Client: My target is a response regulator transcription factor from Pseudomonadota: MKSAPEQTVFVVDDDDAVRDSIQELVESVGLQAEGYASAFAFLDSFQPWHSGCLVLDVRMAAMSGLALQERLNELGFKIPVIVLTGHGDVPMAVQAMKAGAVDFIQKPYRDQALLDSINAALVLDAAVRRSSSAAESLEHQLATLTEREREVLNQTLTGSTSKEIARELSVSPRTVEAHRQNLLRKLGIATVKELMLQLAPQVRDR

My starting nanobody is: EVQLVESGGGLVQAGGSLRLSCVASGITSSLYNMAWYRQPPGNERDWVATIGITTTVYADSVKGRFTVSRDNAKNTLYLQMNSLEPEDTATYYCWDYYNDIWGQGTLVTVSS

This is the structural model for those sequences.
Amino acid sequence: MKSAPEQTVFVVDDDDAVRDSIQELVESVGLQAEGYASAFAFLDSFQPWHSGCLVLDVRMAAMSGLALQERLNELGFKIPVIVLTGHGDVPMAVQAMKAGAVDFIQKPYRDQALLDSINAALVLDAAVRRSSSAAESLEHQLATLTEREREVLNQTLTGSTSKEIARELSVSPRTVEAHRQNLLRKLGIATVKELMLQLAPQVRDR
Amino acid sequence: EVQLVESGGGLVQAGGSLRLSCVASGITSSLYNMAWYRQPPGNERDWVATIGITTTVYADSVKGRFTVSRDNAKNTLYLQMNSLEPEDTATYYCWDYYNDIWGQGTLVTVSS
């Protein structure tokens, strides 16, 4: 049975009243929201598998919204970011857009404008995650391999035969064949040829 | 697999107009968080514009003359360039932030 990914609107703003107001707005339309008073609090809690979007105040004490966005880029997190800006902060919002934020909204904001941006960001996040789900599924499947299965996989990807792998790992070729069959089953791949096509190092010549 | 293909470049007289297209194929994302860049003769790409969900932002050098738009049904991002100046001569690229994919570019030459 397959379930849809749960999405959360993450709100990072050091102004309690603004943060609470945004959370209430988001929850009033049936969406989940989580508020954070600082960039550091958000970074301590956020995980790459969390899906949704980030509503982020550009100007905050300690770590600014732009600095947080740069940190997320360094960590490879692709969660869509909507920046909030006050009067006089438009140049910082432009910097955030150039760094990959998907929108910015000036305070005071209209409720519907913020909701429209959030809903579109959530659609974008879902679409991006669907396009990468095959790679993520394989990564999780690779995590289920035993140490021996991983050793057999790595040697197989270099082109080693069962006999060569058996010699290297000090086991029988039959044992290597068993590990190879188990890892193929765990990865959902039918043959060694298919495994090589999907996972082998890039061929040096074209 | 995602590909971006720019088109619409060419030779145009100063003061003229040109419309560039960026067609995305194999795209699973919307046409949000995409950008136009240009590389004048020389070696640096310069940011031109970024289109977001509700907001579009432009470099100062093109504000008021260039307009970005999109047609999601055709999976196409546009750059309308008006009042062209010789300094606008460059190869124009579109860029998709989430996929980190650049198009191959289309050359625009503005003659005086």

How does it sit?

Consultant: All structures and binding effects here come from computation, not measurement. Numbering is sequential along each chain, not an antibody scheme.

The nanobody's CDR2 loop lies along a target strand. Its Ile53 pairs backbones with target Val102, while its Thr54 and Thr55 hydrogen-bond to target Asp103. Binder Trp47 and Val57 cover a helix around target Val94. In CDR1, Asn33 bonds to the backbone of target Gly100. In CDR3, Tyr97 bonds to target Asn73, and Tyr98 rests against target Lys78, Val102, Leu124 and Val128.

Client: The first variant swaps in Thr28Tyr and Ile53Tyr. Binder Thr28 grazes target Ala127, and Ile53 fits against target Val102, Asp103, Ala120 and Ala121. Does this undermine what the starting design does well?

Consultant: Yes, predicted binding is worse, and no reliable pose emerges. Tyrosine may be too bulky for position 53, though either swap could be responsible. The start remains the parent sequence, the best so far and the base for further swaps.

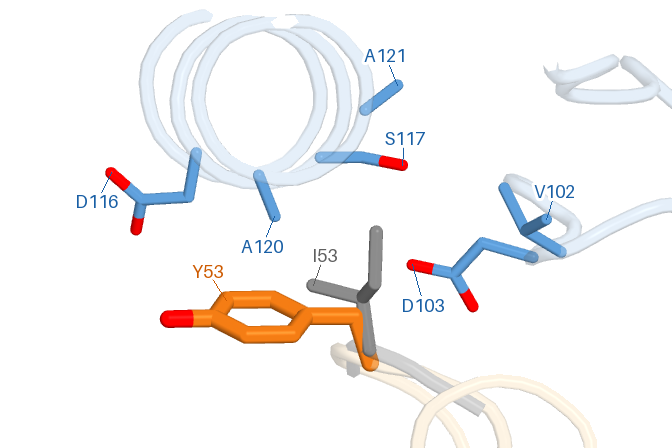
Ile53Tyr near target Val102, Asp103, Ala120 and Ala121, with the old side chain gray, the new one orange and target residues blue. Dashes in these pictures mark polar contacts in a single prediction; the description keeps to bonds found in a majority of the models.

Client: Binder Ser29 brushes target Leu124 and Ala127, while Thr54 bonds to target Asp103 and touches Ser117. Following Ser29Phe and Thr54Ser, how does binding compare?

Consultant: It is predicted to be better, so both swaps enter the parent sequence. Phe29 finds no lasting contact, and Ser54 keeps the Asp103 bonds. Binder Asn33 gains bonds to the backbone of target Met97 and Ala101. Dropping threonine's methyl may let the loops settle, but neither swap is tested alone.

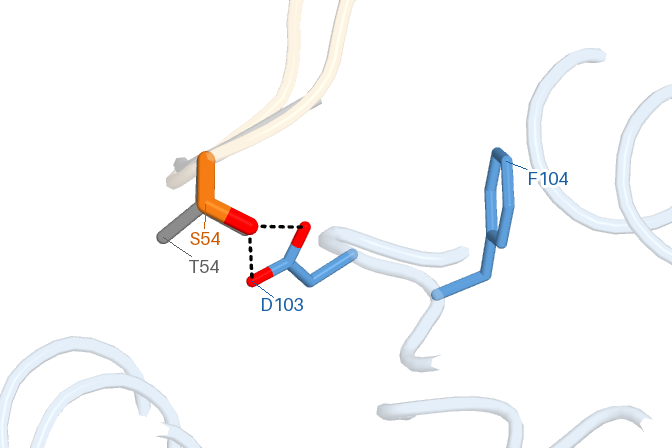
Thr54Ser beside target Asp103 and Phe104, with the old binder laid onto the new pose.

Client: Binder Ile27 has no steady partner, while Tyr98 covers the patch around target Leu124. True or false: Ile27Thr with Tyr98Asn weakens binding.

Consultant: True, the modelled binding is weaker. Neither new residue holds the target, the pose moves, and binder Asn33 loses target Gly100. A small polar amide probably cannot replace a ring on this largely hydrophobic patch.

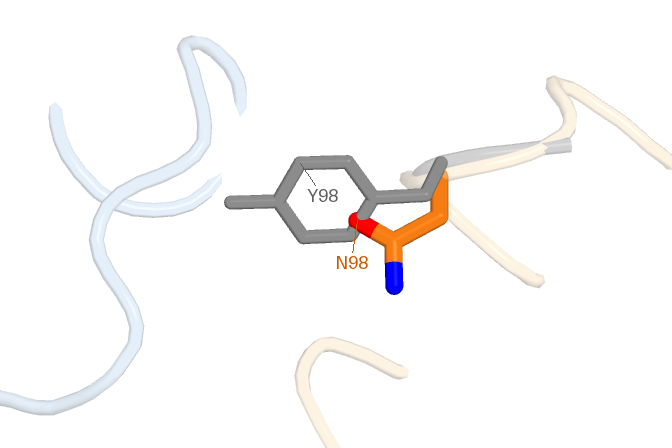
Tyr98Asn, with the old binder laid onto the new pose.

Client: Binder Asn33 bonds to the backbone of target Met97, Gly100 and Ala101, and Tyr98 covers that same patch. Do Asn33Thr and Tyr98Ile undermine the parent sequence?

Consultant: Yes, severely, in the prediction. Thr33 keeps only the bond to target Ala101, and Ile98 reaches only target Leu124. Being polar at 33 and greasy at 98 seems insufficient without suitable reach and shape.

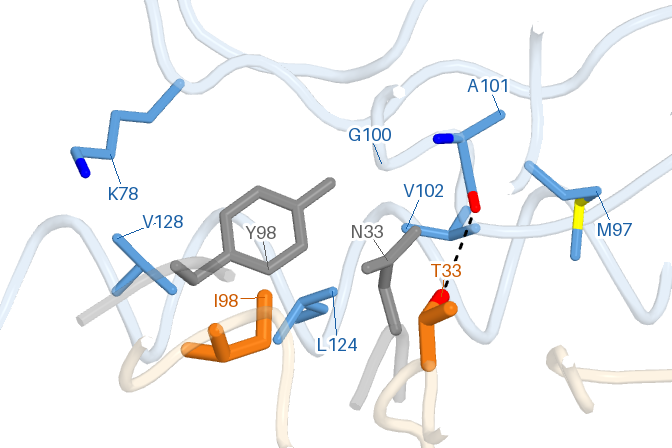
Tyr98Ile and Asn33Thr among target Met97, Gly100, Ala101 and Leu124.

Client: Binder Thr50 leans on target Met97. Following Thr50Asp, with Tyr98Val replacing the ring by target Leu124, how does the variant compare?

Consultant: It is expected to bind far worse. Asp50 still meets Met97, but Val98 loses the patch and the binder shifts. Placing a charge against methionine plausibly adds to the cost of losing the ring.

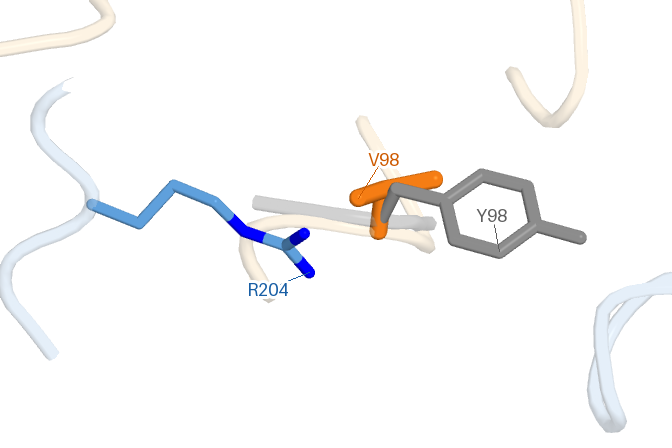
Tyr98Val with target Arg204, the old binder laid onto the new pose.

Client: Binder Gly52 only skims target Met97 and Val102, and Ile27 has no regular contact. True or false: Ile27Leu with Gly52Met makes a weaker binder.

Consultant: True, it is predicted to be much weaker. Met52 touches target Met97, Val102, Asp103 and Phe104, yet the pose changes, binder Asn33 loses its Met97 bond, and binder Trp47 leaves target Lys98. The added side chain may act as a wedge where glycine allows close approach.

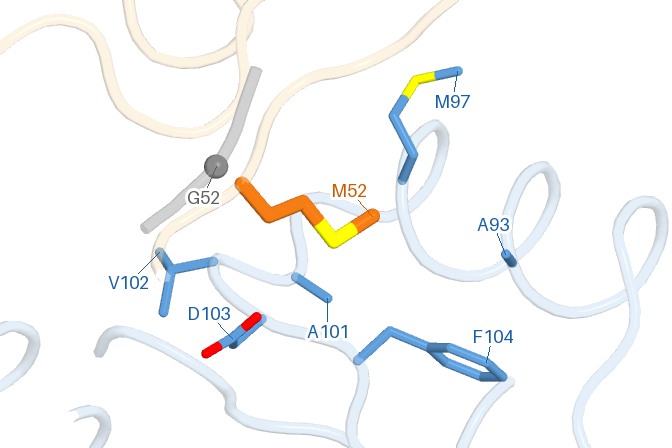
Gly52Met among target Met97, Val102, Asp103 and Phe104.

Client: Binder Tyr97 bonds to target Asn73 and, through its backbone, Lys78. Asn33 holds the target backbone around Gly100. Do Asn33Asp and Tyr97His undermine that?

Consultant: Yes, computed binding falls. Both new residues touch target Gly100, but those hydrogen bonds vanish. Aspartate lacks the amide that can donate to backbone carbonyls, and histidine is shorter than tyrosine, so both may contribute.

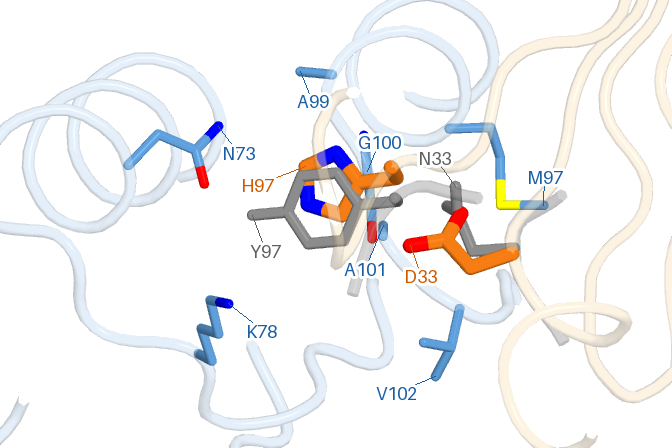
Asn33Asp and Tyr97His with target Asn73, Lys78, Met97 and Gly100.

Client: Binder Thr50 contacts target Met97, and Ile53 nestles against target Val102, Ala120 and Ala121. Following Thr50Arg and Ile53Thr, how does binding compare?

Consultant: It is far worse in the prediction, despite new hydrogen bonds. Arg50 bonds to the backbone of target Met97 and Gly100, while binder Asn33 loses its Met97 bond. Thr53 keeps the backbone pairing and bonds to target Asp103, but packs only against Ala120. The polar gains apparently fail to repay the lost hydrophobic fit and the disturbance to Asn33.

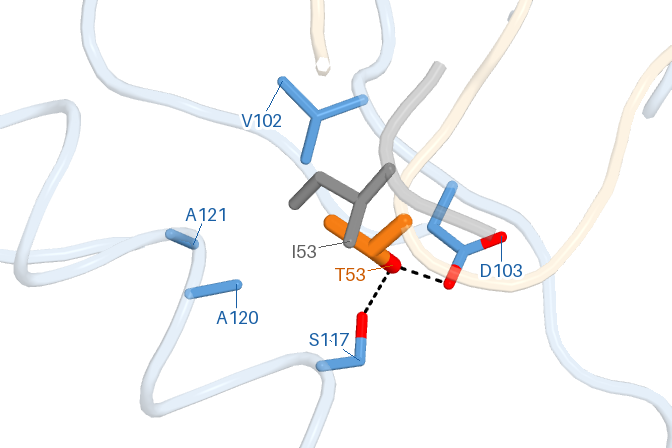
Ile53Thr near target Val102, Asp103, Ala120 and Ala121.

Client: Binder Gly26 has no stable contact, and Thr50 sits on target Met97. True or false: Gly26His with Thr50Asp weakens binding.

Consultant: True, as modelled. His26 stays unengaged and Asp50 still touches Met97, but binder Asn33 loses its bond to that residue and Val57 its contact. A carboxylate again looks unsuitable here, though the companion swap prevents certainty.

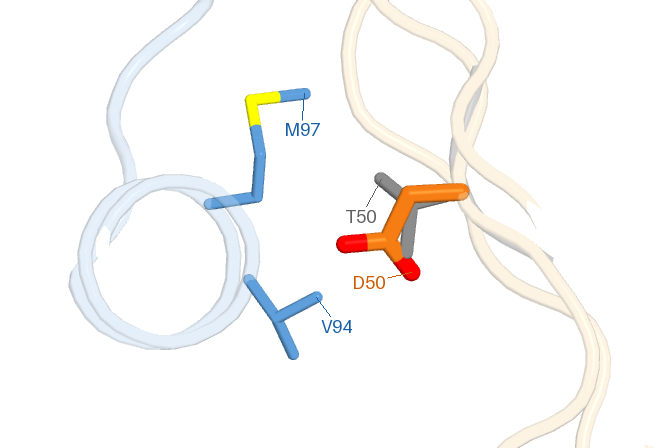
Thr50Asp by target Val94 and Met97, with the old binder laid onto the new pose.

Client: What about Gly26Asn at that same free position, with Tyr98Glu replacing the ring beside target Lys78 and Leu124? Do they undermine the parent sequence?

Consultant: Yes, expected binding drops. Glu98 forms no lasting salt bridge to Lys78, and neither new residue engages the target. The binder moves, and its Asn33 loses target Gly100. The patch seems to need nonpolar surface more than opposite charge.

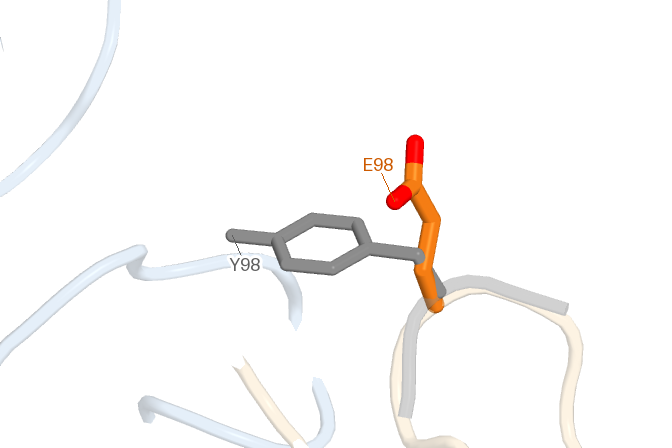
Tyr98Glu, with the old binder laid onto the new pose.

Client: Asn33Ala and Tyr98Asn change the residues that hold the target's Gly100 loop and Leu124 patch. How does that variant compare?

Consultant: Its predicted binding is far worse. Ala33 scarcely reaches target Met97 and Ala101, and Asn98 has no steady partner. The pose slips, and binder Thr55 loses a bond to target Asp103. This fares worse than the earlier Tyr98Asn variant, suggesting that the amide at 33 matters in its own right.

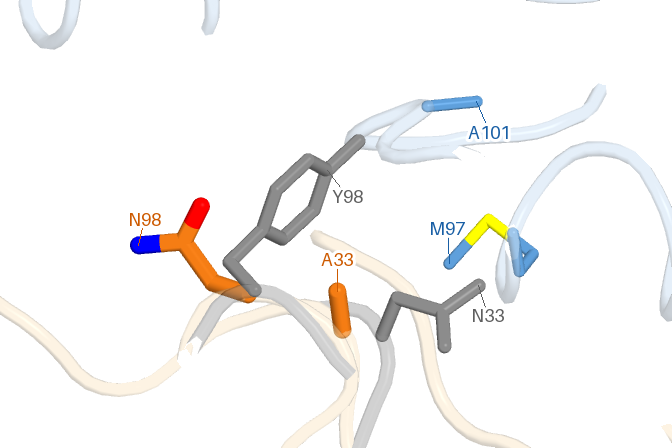
Tyr98Asn and Asn33Ala with target Met97 and Ala101, the old binder laid onto the new pose.

Client: Binder Val57 lies against target Val94, Met97 and Phe104, and Asn33 bonds to the target's Gly100 loop. True or false: Asn33Trp with Val57Leu makes a weaker binder.

Consultant: True, much weaker by computation, with no dependable pose from which to read contacts. Both swaps add bulk, and tryptophan cannot reproduce the amide's bonding, so crowding and lost bonds are plausible causes.

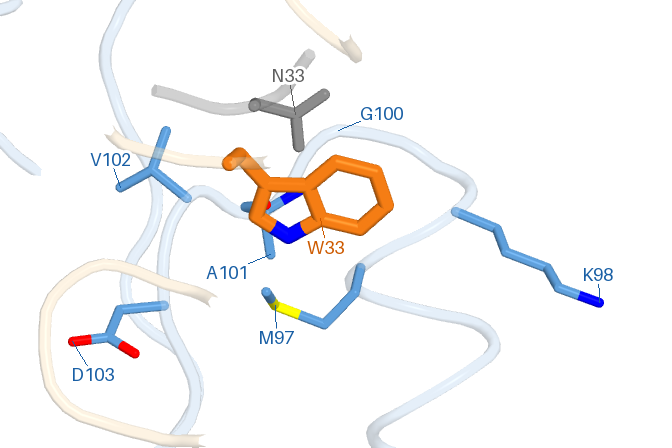
Asn33Trp near target Met97, Gly100, Ala101 and Val102.

Client: Binder Thr55 bonds to target Asp103 and touches Phe104, while Tyr98 meets target Lys78, Val102, Leu124 and Val128. Do Thr55Asn and Tyr98Phe undermine those strengths?

Consultant: No, they are predicted to build on them, and both join the parent sequence. Asn55 bonds to target Asp103 and also to the backbone of Phe104. Phe98 keeps the ring's contacts and adds target Pro80. The tyrosine hydroxyl looks dispensable, and the amide seems to suit the strand, though I cannot divide the credit.

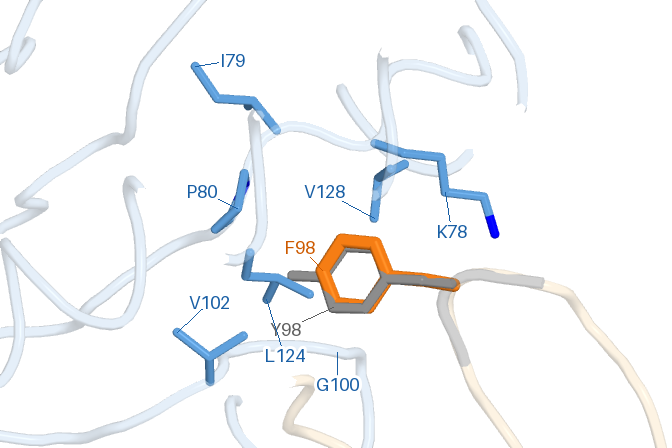
Tyr98Phe among target Lys78, Pro80, Val102, Leu124 and Val128.

Client: Binder Thr50 and Val57 both touch target Met97, and Val57 also meets target Val94. Following Thr50Tyr and Val57Asp, how does binding compare with the new parent sequence?

Consultant: It is modelled as far worse, with no trustworthy placement on the target. Tyrosine may overcrowd position 50, and aspartate would put a charge against a hydrophobic helix face.

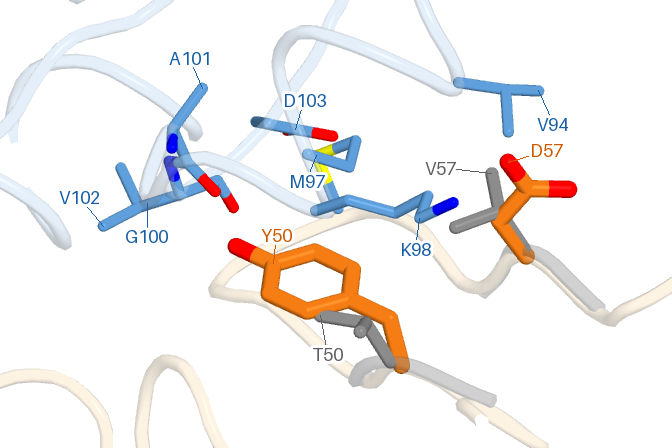
Thr50Tyr and Val57Asp near target Val94 and Met97, with the variant laid onto the earlier design's pose.

Client: Binder Asn55 bonds to target Asp103 and Phe104, and Val57 covers target Val94 and Met97. True or false: Asn55Leu with Val57Trp weakens binding.

Consultant: True, the predicted loss is large, and the pose is uncertain. Leucine's side chain cannot hydrogen-bond, and tryptophan may not fit in valine's space.

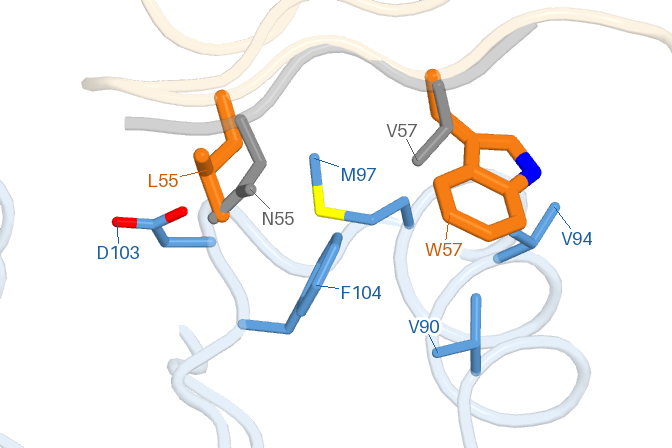
Asn55Leu and Val57Trp near target Val94, Met97, Asp103 and Phe104, with the variant laid onto the earlier design's pose.

Client: Binder Leu31 has no consistent contact, while Asn55 holds the target strand. Do Leu31Trp and Asn55Phe undermine the parent sequence?

Consultant: Yes, binding is expected to be worse. Trp31 finds no steady partner. Phe55 still touches target Phe104, but the hydrogen bonds are gone, and aromatic contact probably cannot make up for them.

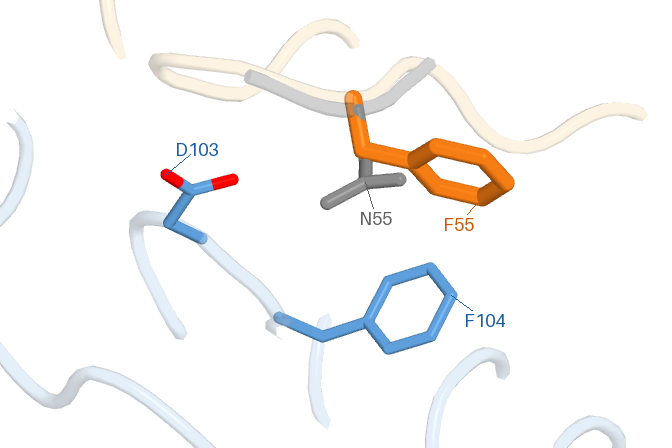
Asn55Phe beside target Asp103 and Phe104.

Client: Which design comes out best overall?

Consultant: The one carrying Ser29Phe, Thr54Ser, Thr55Asn and Tyr98Phe. It is predicted to bind far better than the start, with a confidently modelled interface. Its sequence is: EVQLVESGGGLVQAGGSLRLSCVASGITFSLYNMAWYRQPPGNERDWVATIGISNTVYADSVKGRFTVSRDNAKNTLYLQMNSLEPEDTATYYCWDYFNDIWGQGTLVTVSS

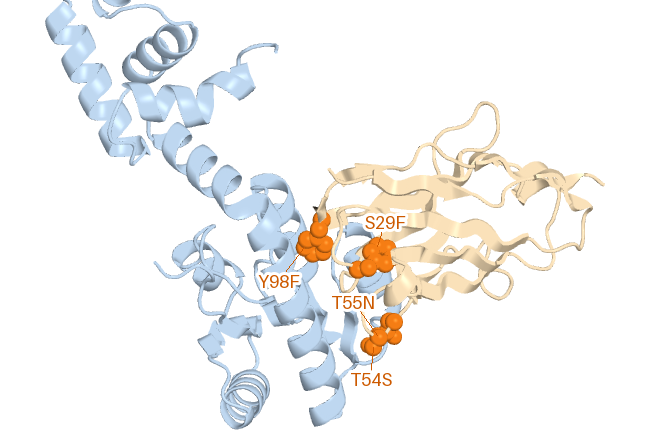
The whole final complex, target pale blue and binder pale orange, with side chains that differ from the start as orange spheres.

Client: So what does this target want from a binder?

Consultant: The predictions favor compact polar residues along the target's Asp103 and Phe104 strand, namely Ser54 and Asn55, next to hydrophobic Ile53 and tiny Gly52. They favor the amide of binder Asn33 for the target backbone around Gly100, Tyr97 reaching target Asn73, and an aromatic ring at binder position 98 for the patch around target Leu124. Against the helix bearing target Val94 and Met97, they favor modest, uncharged Thr50 and Val57, alongside framework Trp47.

They disfavor charge or extra bulk at 50 and 57, filling the space at 52, hydrophobic replacements at 55, and losing the amide at 33 or the ring at 98. Because the swaps come in pairs, each preference is an inference, best supported at 33 and 98.